A minibinder for the C-terminal domain of FliG

The target is a bacterial protein containing the C-terminal domain of the flagellar motor switch protein FliG: MMFTFDDIARLTDREIQLILREVDTKDLATALKGAQPEMQDRIFSNVSERVSTMIKEEMEFSGPVRLSDVEEVQLRIVQTVRQLEEAGQITVVRGETQDVFV

The starting design is a helical minibinder of 72 residues: MSKKERRREERRRAVDIVANDAYFILRLGGDADLALEVIDDFLEENKDSEDKEEIEEGLADSKEAAERARRR

Computed backbone of the complex, before any changes:
């Protein structure tokens, strides 16, 4: 099961804060253009009003973007998440917990 | 949850947001003076807080990053 950009919404606020610390602002704006509203809400609830305004202005400034460009940026951010997981700074729970021991 | 525990969590979250503001400002425009202003304004707002030392510790890395960026 692949971890996607929208799956970031399931992480804790502290884990989201760690990801945001490493992400380029322009990339974040591009990625959010293709994100579900729930994901957008999670990101905006983890930044100040100042930064939220900065990101929204960048989204408007960049204009229309190709879906493939959005997906490429989202994948780049997911790679950052994997790097943080490898460093032990976040814990990504994958959907593999259905095992039952008898 | 007690009022004290709720206020501590709110302050911890506020500290994290301010730190990330500084990082976003540095990455978007490289304005180290603005990033420091954001950090220092928050520190001044909380200079009389019982959590002052915890707040200062939570912002130490972001303040160092902004100071380092200003020296360039």
């Amino acid at each position: 099961m692949m971890f996607t950009f929208d799956d970031i919404a399931r992480l804790t606020d502290r884990e989201i804060q760690l990801i945001l610390r490493e992400v380029d602002t322009k990339d974040l704006a591009t990625a959010l253009k293709g994100a579900q509203p729930e994901m957008q809400d999670r990101i905006f609830s983890n930044v100040s009003e100042r930064v939220s305004t900065m990101i929204k202005e960048e989204m408007e400034f960049s204009g229309p973007v190709r879906l493939s460009d959005v997906e490429e940026v989202q994948l780049r951010i997911v790679q950052t998440v994997r790097q943080l997981e490898e460093a032990g700074q976040i814990t990504v729970v994958r959907g593999e917990t259905q095992d039952v021991f008898v | 949850m007690s009022k004290k525990e709720r206020r501590r969590e709110e302050r911890r979250r506020a500290v994290d947001i301010v730190a990330n503001d500084a990082y976003f400002i540095l990455r978007l425009g490289g304005d180290a003076d603005l990033a420091l202003e954001v950090i220092d304004d928050f520190l001044e707002e909380n200079k009389d807080s019982e959590d002052k030392e915890e707040i200062e510790e939570g912002l130490a890395d972001s303040k160092e990053a902004a100071e380092r960026a200003r020296r360039r």

The site combines a nonpolar patch, including target L20, V51 and M54, with a polar rim that includes Q17, R21 and S48. The binder lays its first helix across both. Binder F24, I25 and L28 cover the patch, while N20 hydrogen-bonds to target Q17 and R21, D21 to target S48, and R27 to the target backbone. All structures and binding outcomes described here come from computation rather than experiment. Each mutant is made from and compared with the running best, initially the starting design.

1. F24M replaces a binder ring that rests against target L20, T25, L28 and V51. The substitution is predicted to be advantageous and is carried forward. Methionine keeps the contacts with target L20, T25 and V51 and exchanges L28 for V47. Its flexible chain may follow the contours of this patch better than a rigid ring does.

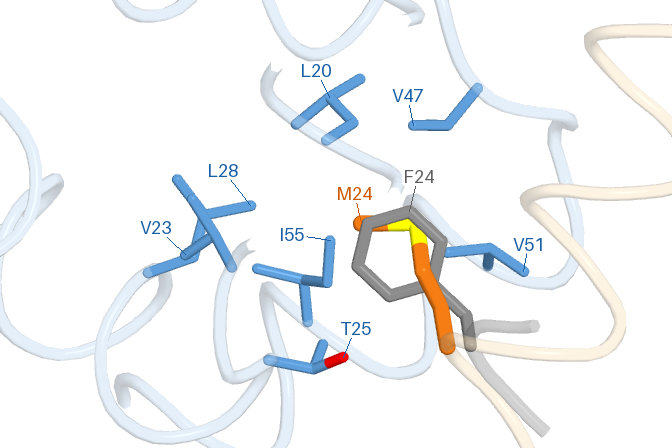
F24M among target residues including L20, T25, V47 and V51, with the old side chain gray, the new one orange and the target residues blue. Dashes in these pictures mark polar contacts in a single prediction; the description keeps to bonds found in a majority of the models.

2. S62W enlarges a serine in the binder's third helix that has no lasting contact with the target. Predicted binding is much weaker, and the mutant is set aside. It cannot be placed reliably on the target, so no particular contact can be blamed.

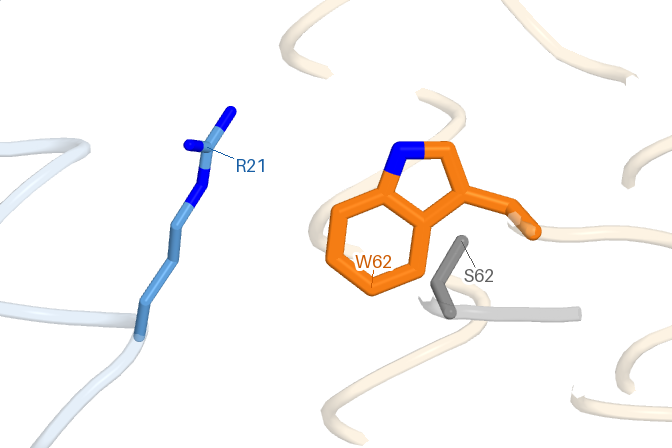
S62W, shown with target R21.

3. L28E puts a charge where the binder's leucine touches target T25, M54 and E58. The mutant underperforms in silico. Glutamate hydrogen-bonds to target T25 but leaves M54 and E58. Binder I17 gains contacts, while D16 and N20 lose their bonds to target R21. The new interactions apparently do not repay these losses.

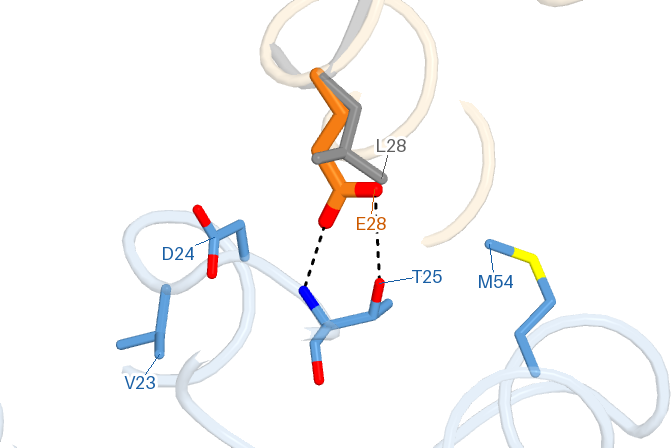
L28E near target V23, D24, T25 and M54, with the old binder laid onto the new pose.

4. L28Q puts a neutral amide in place of the same leucine, against target T25, M54 and E58. This is predicted to be strongly deleterious, and leucine stays. Glutamine also bonds to target T25 and gives up M54 and E58. Since both polar replacements fare poorly, lost nonpolar packing is a likelier cause than charge alone.

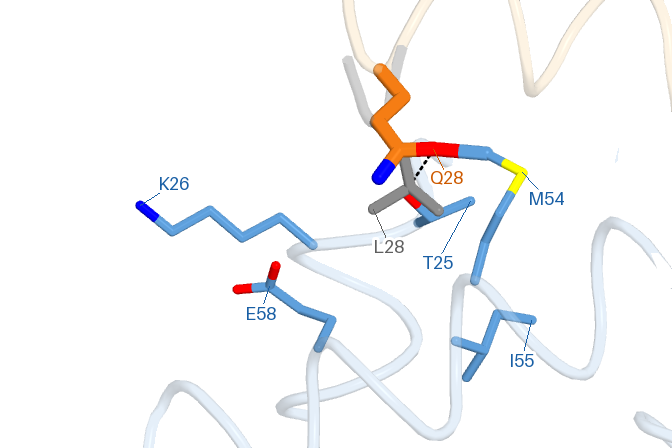
L28Q beside target T25, K26, M54, I55 and E58.

5. D16F and A19V change the first helix together. Binder D16 forms salt bridges with target R14 and R21 and touches Q17, while binder A19 only grazes target R21. Predicted binding is stronger, and both substitutions enter the running best. F16 lies against target Q17, L18 and R21, with a backbone hydrogen bond to R21, and V19 also meets that arginine. Binder R13 loses its salt bridge to target D13. Covering the carbon-rich stems of the rim's side chains may be worth more than exposed charge pairs, although this mutant cannot divide the credit between its substitutions.

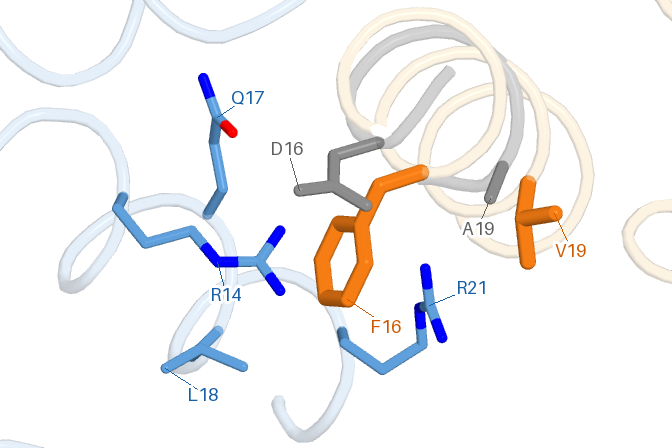
D16F and A19V with target R14, Q17, L18 and R21.

6. S62W is made in the updated binder, where the serine still lies outside the interface. It is predicted to be damaging and is not kept. Tryptophan finds no steady partner on the target, and the one gain, between binder Y23 and target R21, does not explain the result.

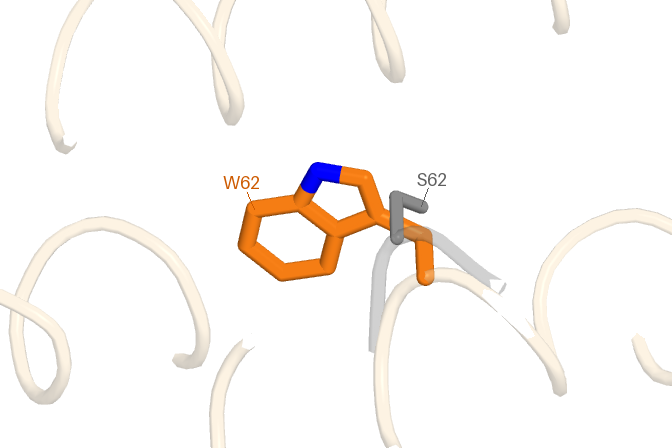
S62W, with no target residue near enough to be drawn.

7. Y23L and A66G alter a binder tyrosine that brushes target R21 and T25 and a third-helix alanine away from the interface. The pair underperforms badly in silico. L23 makes only glancing contact with target R21, and binder V38 parts from target R50. Glycine may destabilize its helix, or the ring may matter more than its light contacts suggest; the two effects cannot be separated.

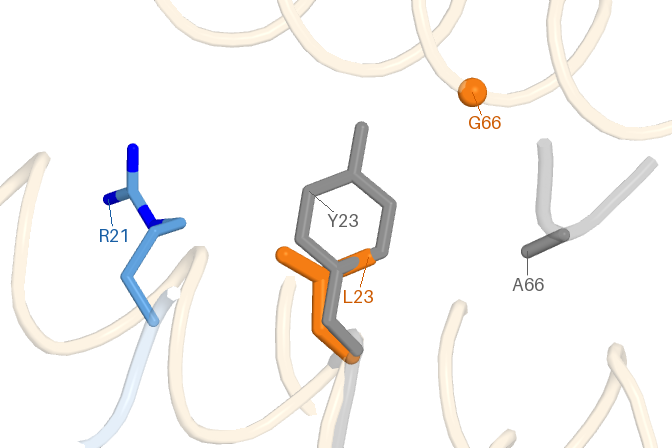
Y23L and A66G, shown with target R21.

8. R13H changes a binder arginine that now has no persistent target contact. Predicted binding is far weaker, so arginine remains. Histidine adds a hydrogen bond to target Q17, which leaves the decline unexplained.

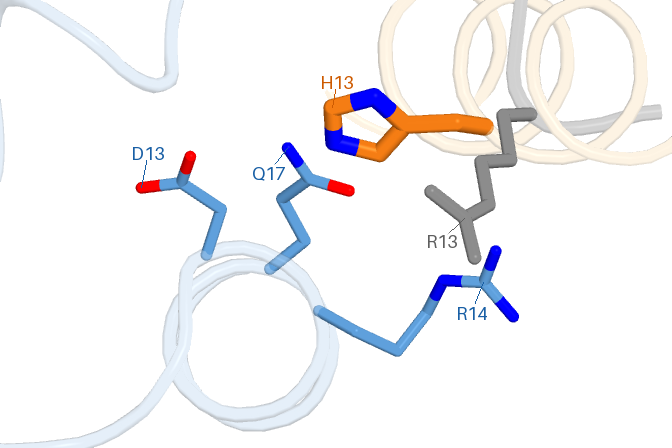
R13H near target D13, R14 and Q17.

9. N20M removes a binder amide that hydrogen-bonds to target R21 and to the backbone of target Q17. The substitution is predicted to be severely damaging. Methionine scarcely reaches target L20 and V51, the binder shifts, and its F16 loses both the contact with target L18 and the bond to R21. Asparagine probably holds the helix in register through directional bonds that methionine cannot supply.

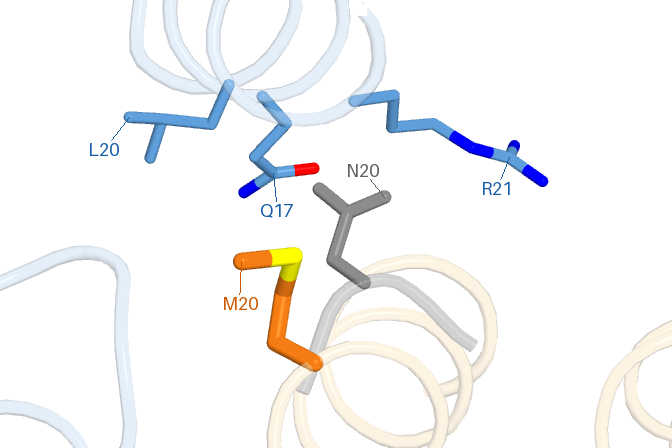
N20M with target Q17, L20 and R21.

10. R13H and I17V combine changes to the binder's unengaged arginine and to an isoleucine that leans on target Q17. The combination is predicted to be highly deleterious. H13 bonds to target Q17, but the shorter V17 hardly reaches it, and the backbone bond from binder F16 to target R21 disappears. R13H alone already fares poorly in this background, so valine's share is uncertain.

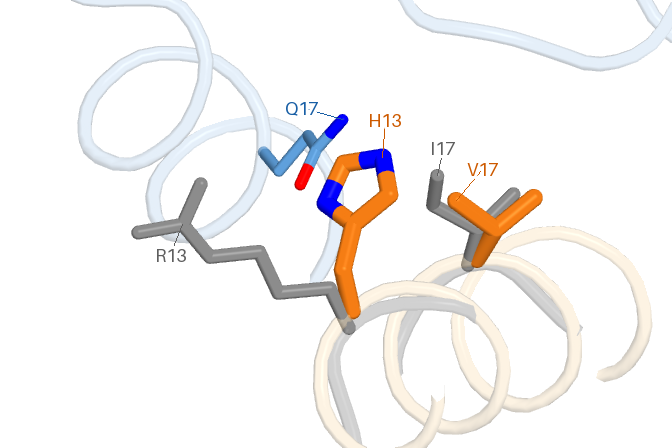
R13H and I17V around target Q17.

11. I17L exchanges the binder isoleucine lying against target Q17 for its isomer. This mutant outperforms the running best in silico and takes its place. Leucine touches the same glutamine, so the contacts offer no clear explanation. Its different branching may fit more comfortably, or its greater preference for helices may steady the binder.

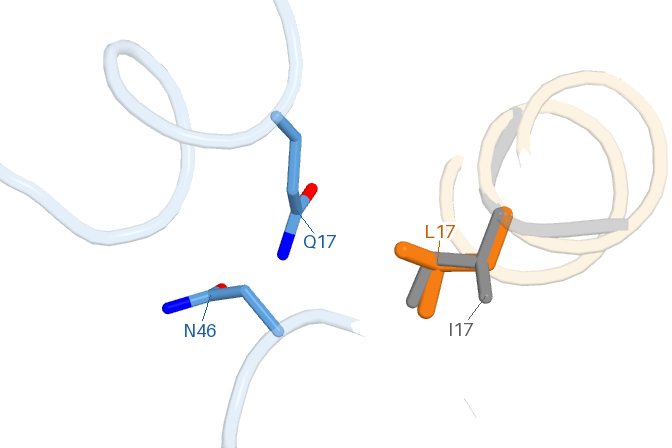
I17L beside target Q17 and N46.

12. F16D restores the binder's original aspartate, removing the ring that covers target Q17, L18 and R21. Predicted binding is much weaker, and phenylalanine is retained. D16 forms a salt bridge with target R21 and binder E9 forms another with target R14, but binder V19 loses its packing. The reversal isolates position 16 and supports the inference that broad packing suits this rim better than charge pairing.

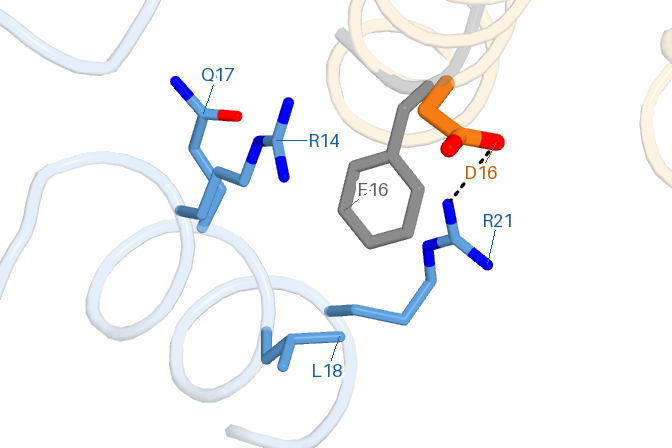
F16D with target R14, Q17, L18 and R21.

13. S62W is introduced into the binder carrying L17, again at a serine without a regular target partner. The change is predicted to be very damaging. Tryptophan also stays clear of the interface. Its bulk might disturb the binder's own helices, but the target contacts reveal no cause.

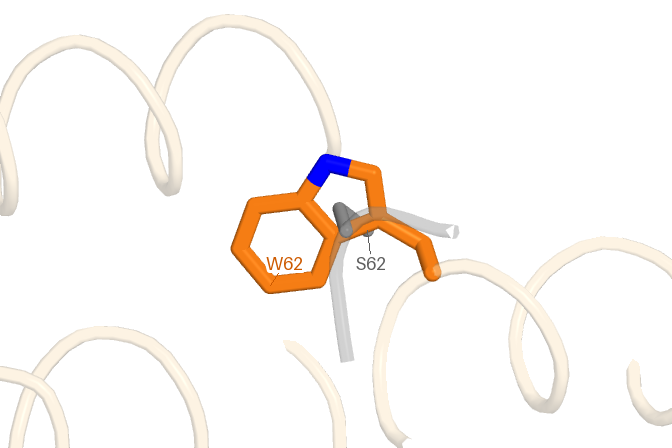
S62W, with no target residue within drawing range.

14. R27L replaces the binder arginine that hydrogen-bonds to the backbone of target R21 and V23. In silico, the mutant underperforms by a wide margin. No trustworthy bound arrangement emerges, so leucine's contacts are unknown. Its side chain cannot donate hydrogen bonds, which suggests that an anchor has been lost.

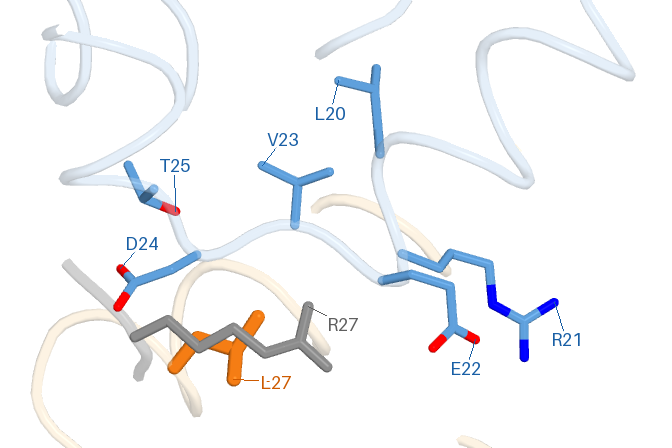
R27L beside the target stretch from L20 to T25.

15. R13H is made in the current binder, whose arginine just skims target Q17. Here it is predicted to be neutral, and the running best is unchanged. Histidine hydrogen-bonds to target R14 and Q17 and rests against R14. The contrast with mutant 8 suggests that its effect depends on binder position 17, one helical turn away.

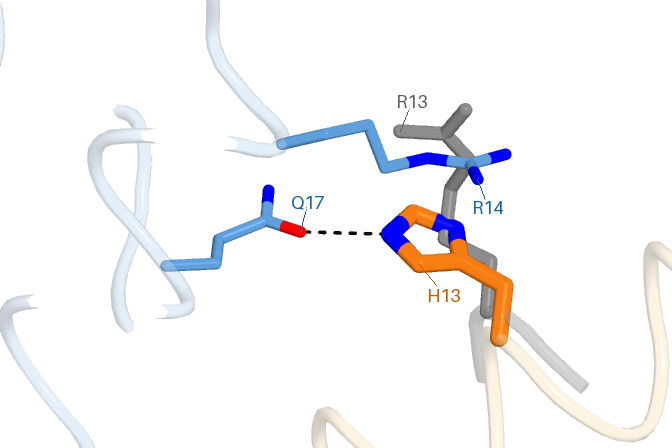
R13H with target R14 and Q17.

16. R13H and S62W together replace that lightly engaged arginine and the binder's outlying serine. The pair is predicted to be strongly deleterious and is discarded. H13 makes the same contacts as in mutant 15, binder E9 gains a salt bridge to target R14, and W62 has no stable target contact. The single mutants in this background point to tryptophan as the likely cause.

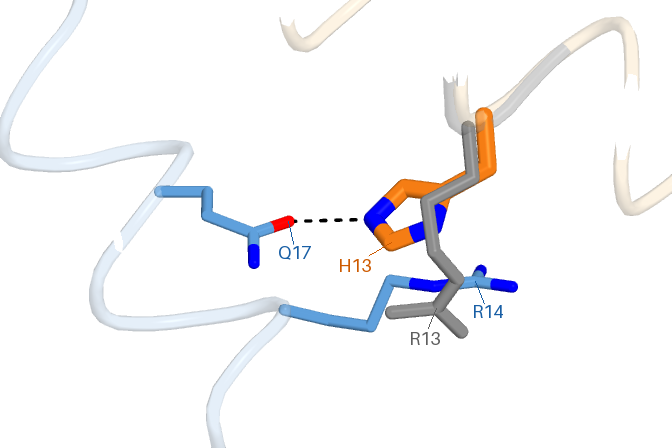
The R13H substitution of the double mutant, with target R14 and Q17.

The best design overall is mutant 11, which carries D16F, I17L, A19V and F24M. Its predicted binding is far stronger than that of the starting design, and its interface is modelled with confidence.

Its sequence is: MSKKERRREERRRAVFLVVNDAYMILRLGGDADLALEVIDDFLEENKDSEDKEEIEEGLADSKEAAERARRR

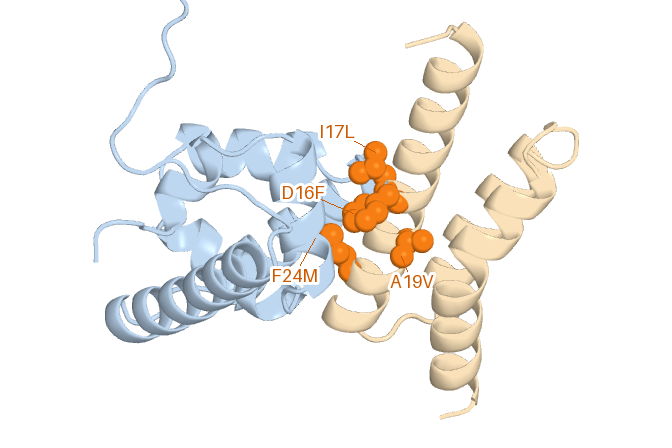
The whole final complex, with the target pale blue, the binder pale orange and the side chains that differ from the start as orange spheres.

The predictions favor a binder helix that joins nonpolar packing to a few well-placed hydrogen bonds. Along the target's Q17, L18 and R21, they favor an aromatic ring at binder position 16 and leucine at 17, accompanied by valine at 19, whose separate contribution is untested. Over the nonpolar patch, they prefer flexible methionine at binder position 24 and leucine at 28. The likely polar anchors are binder N20 and R27, both of which reach the target backbone. Binder D21 bonds to target S48, and binder I25, L34 and V38 together cover target R50, V51 and M54, although none of these four is varied.

The predictions disfavor aspartate at binder position 16, glutamate or glutamine at 28, nonpolar replacements for the anchors, and Y23L paired with A66G. Histidine at 13 is neutral at best, and tryptophan at 62 is predicted to be damaging in every background tried, despite lying outside the interface. On this target, an added salt bridge or hydrogen bond is not expected to make up for lost packing.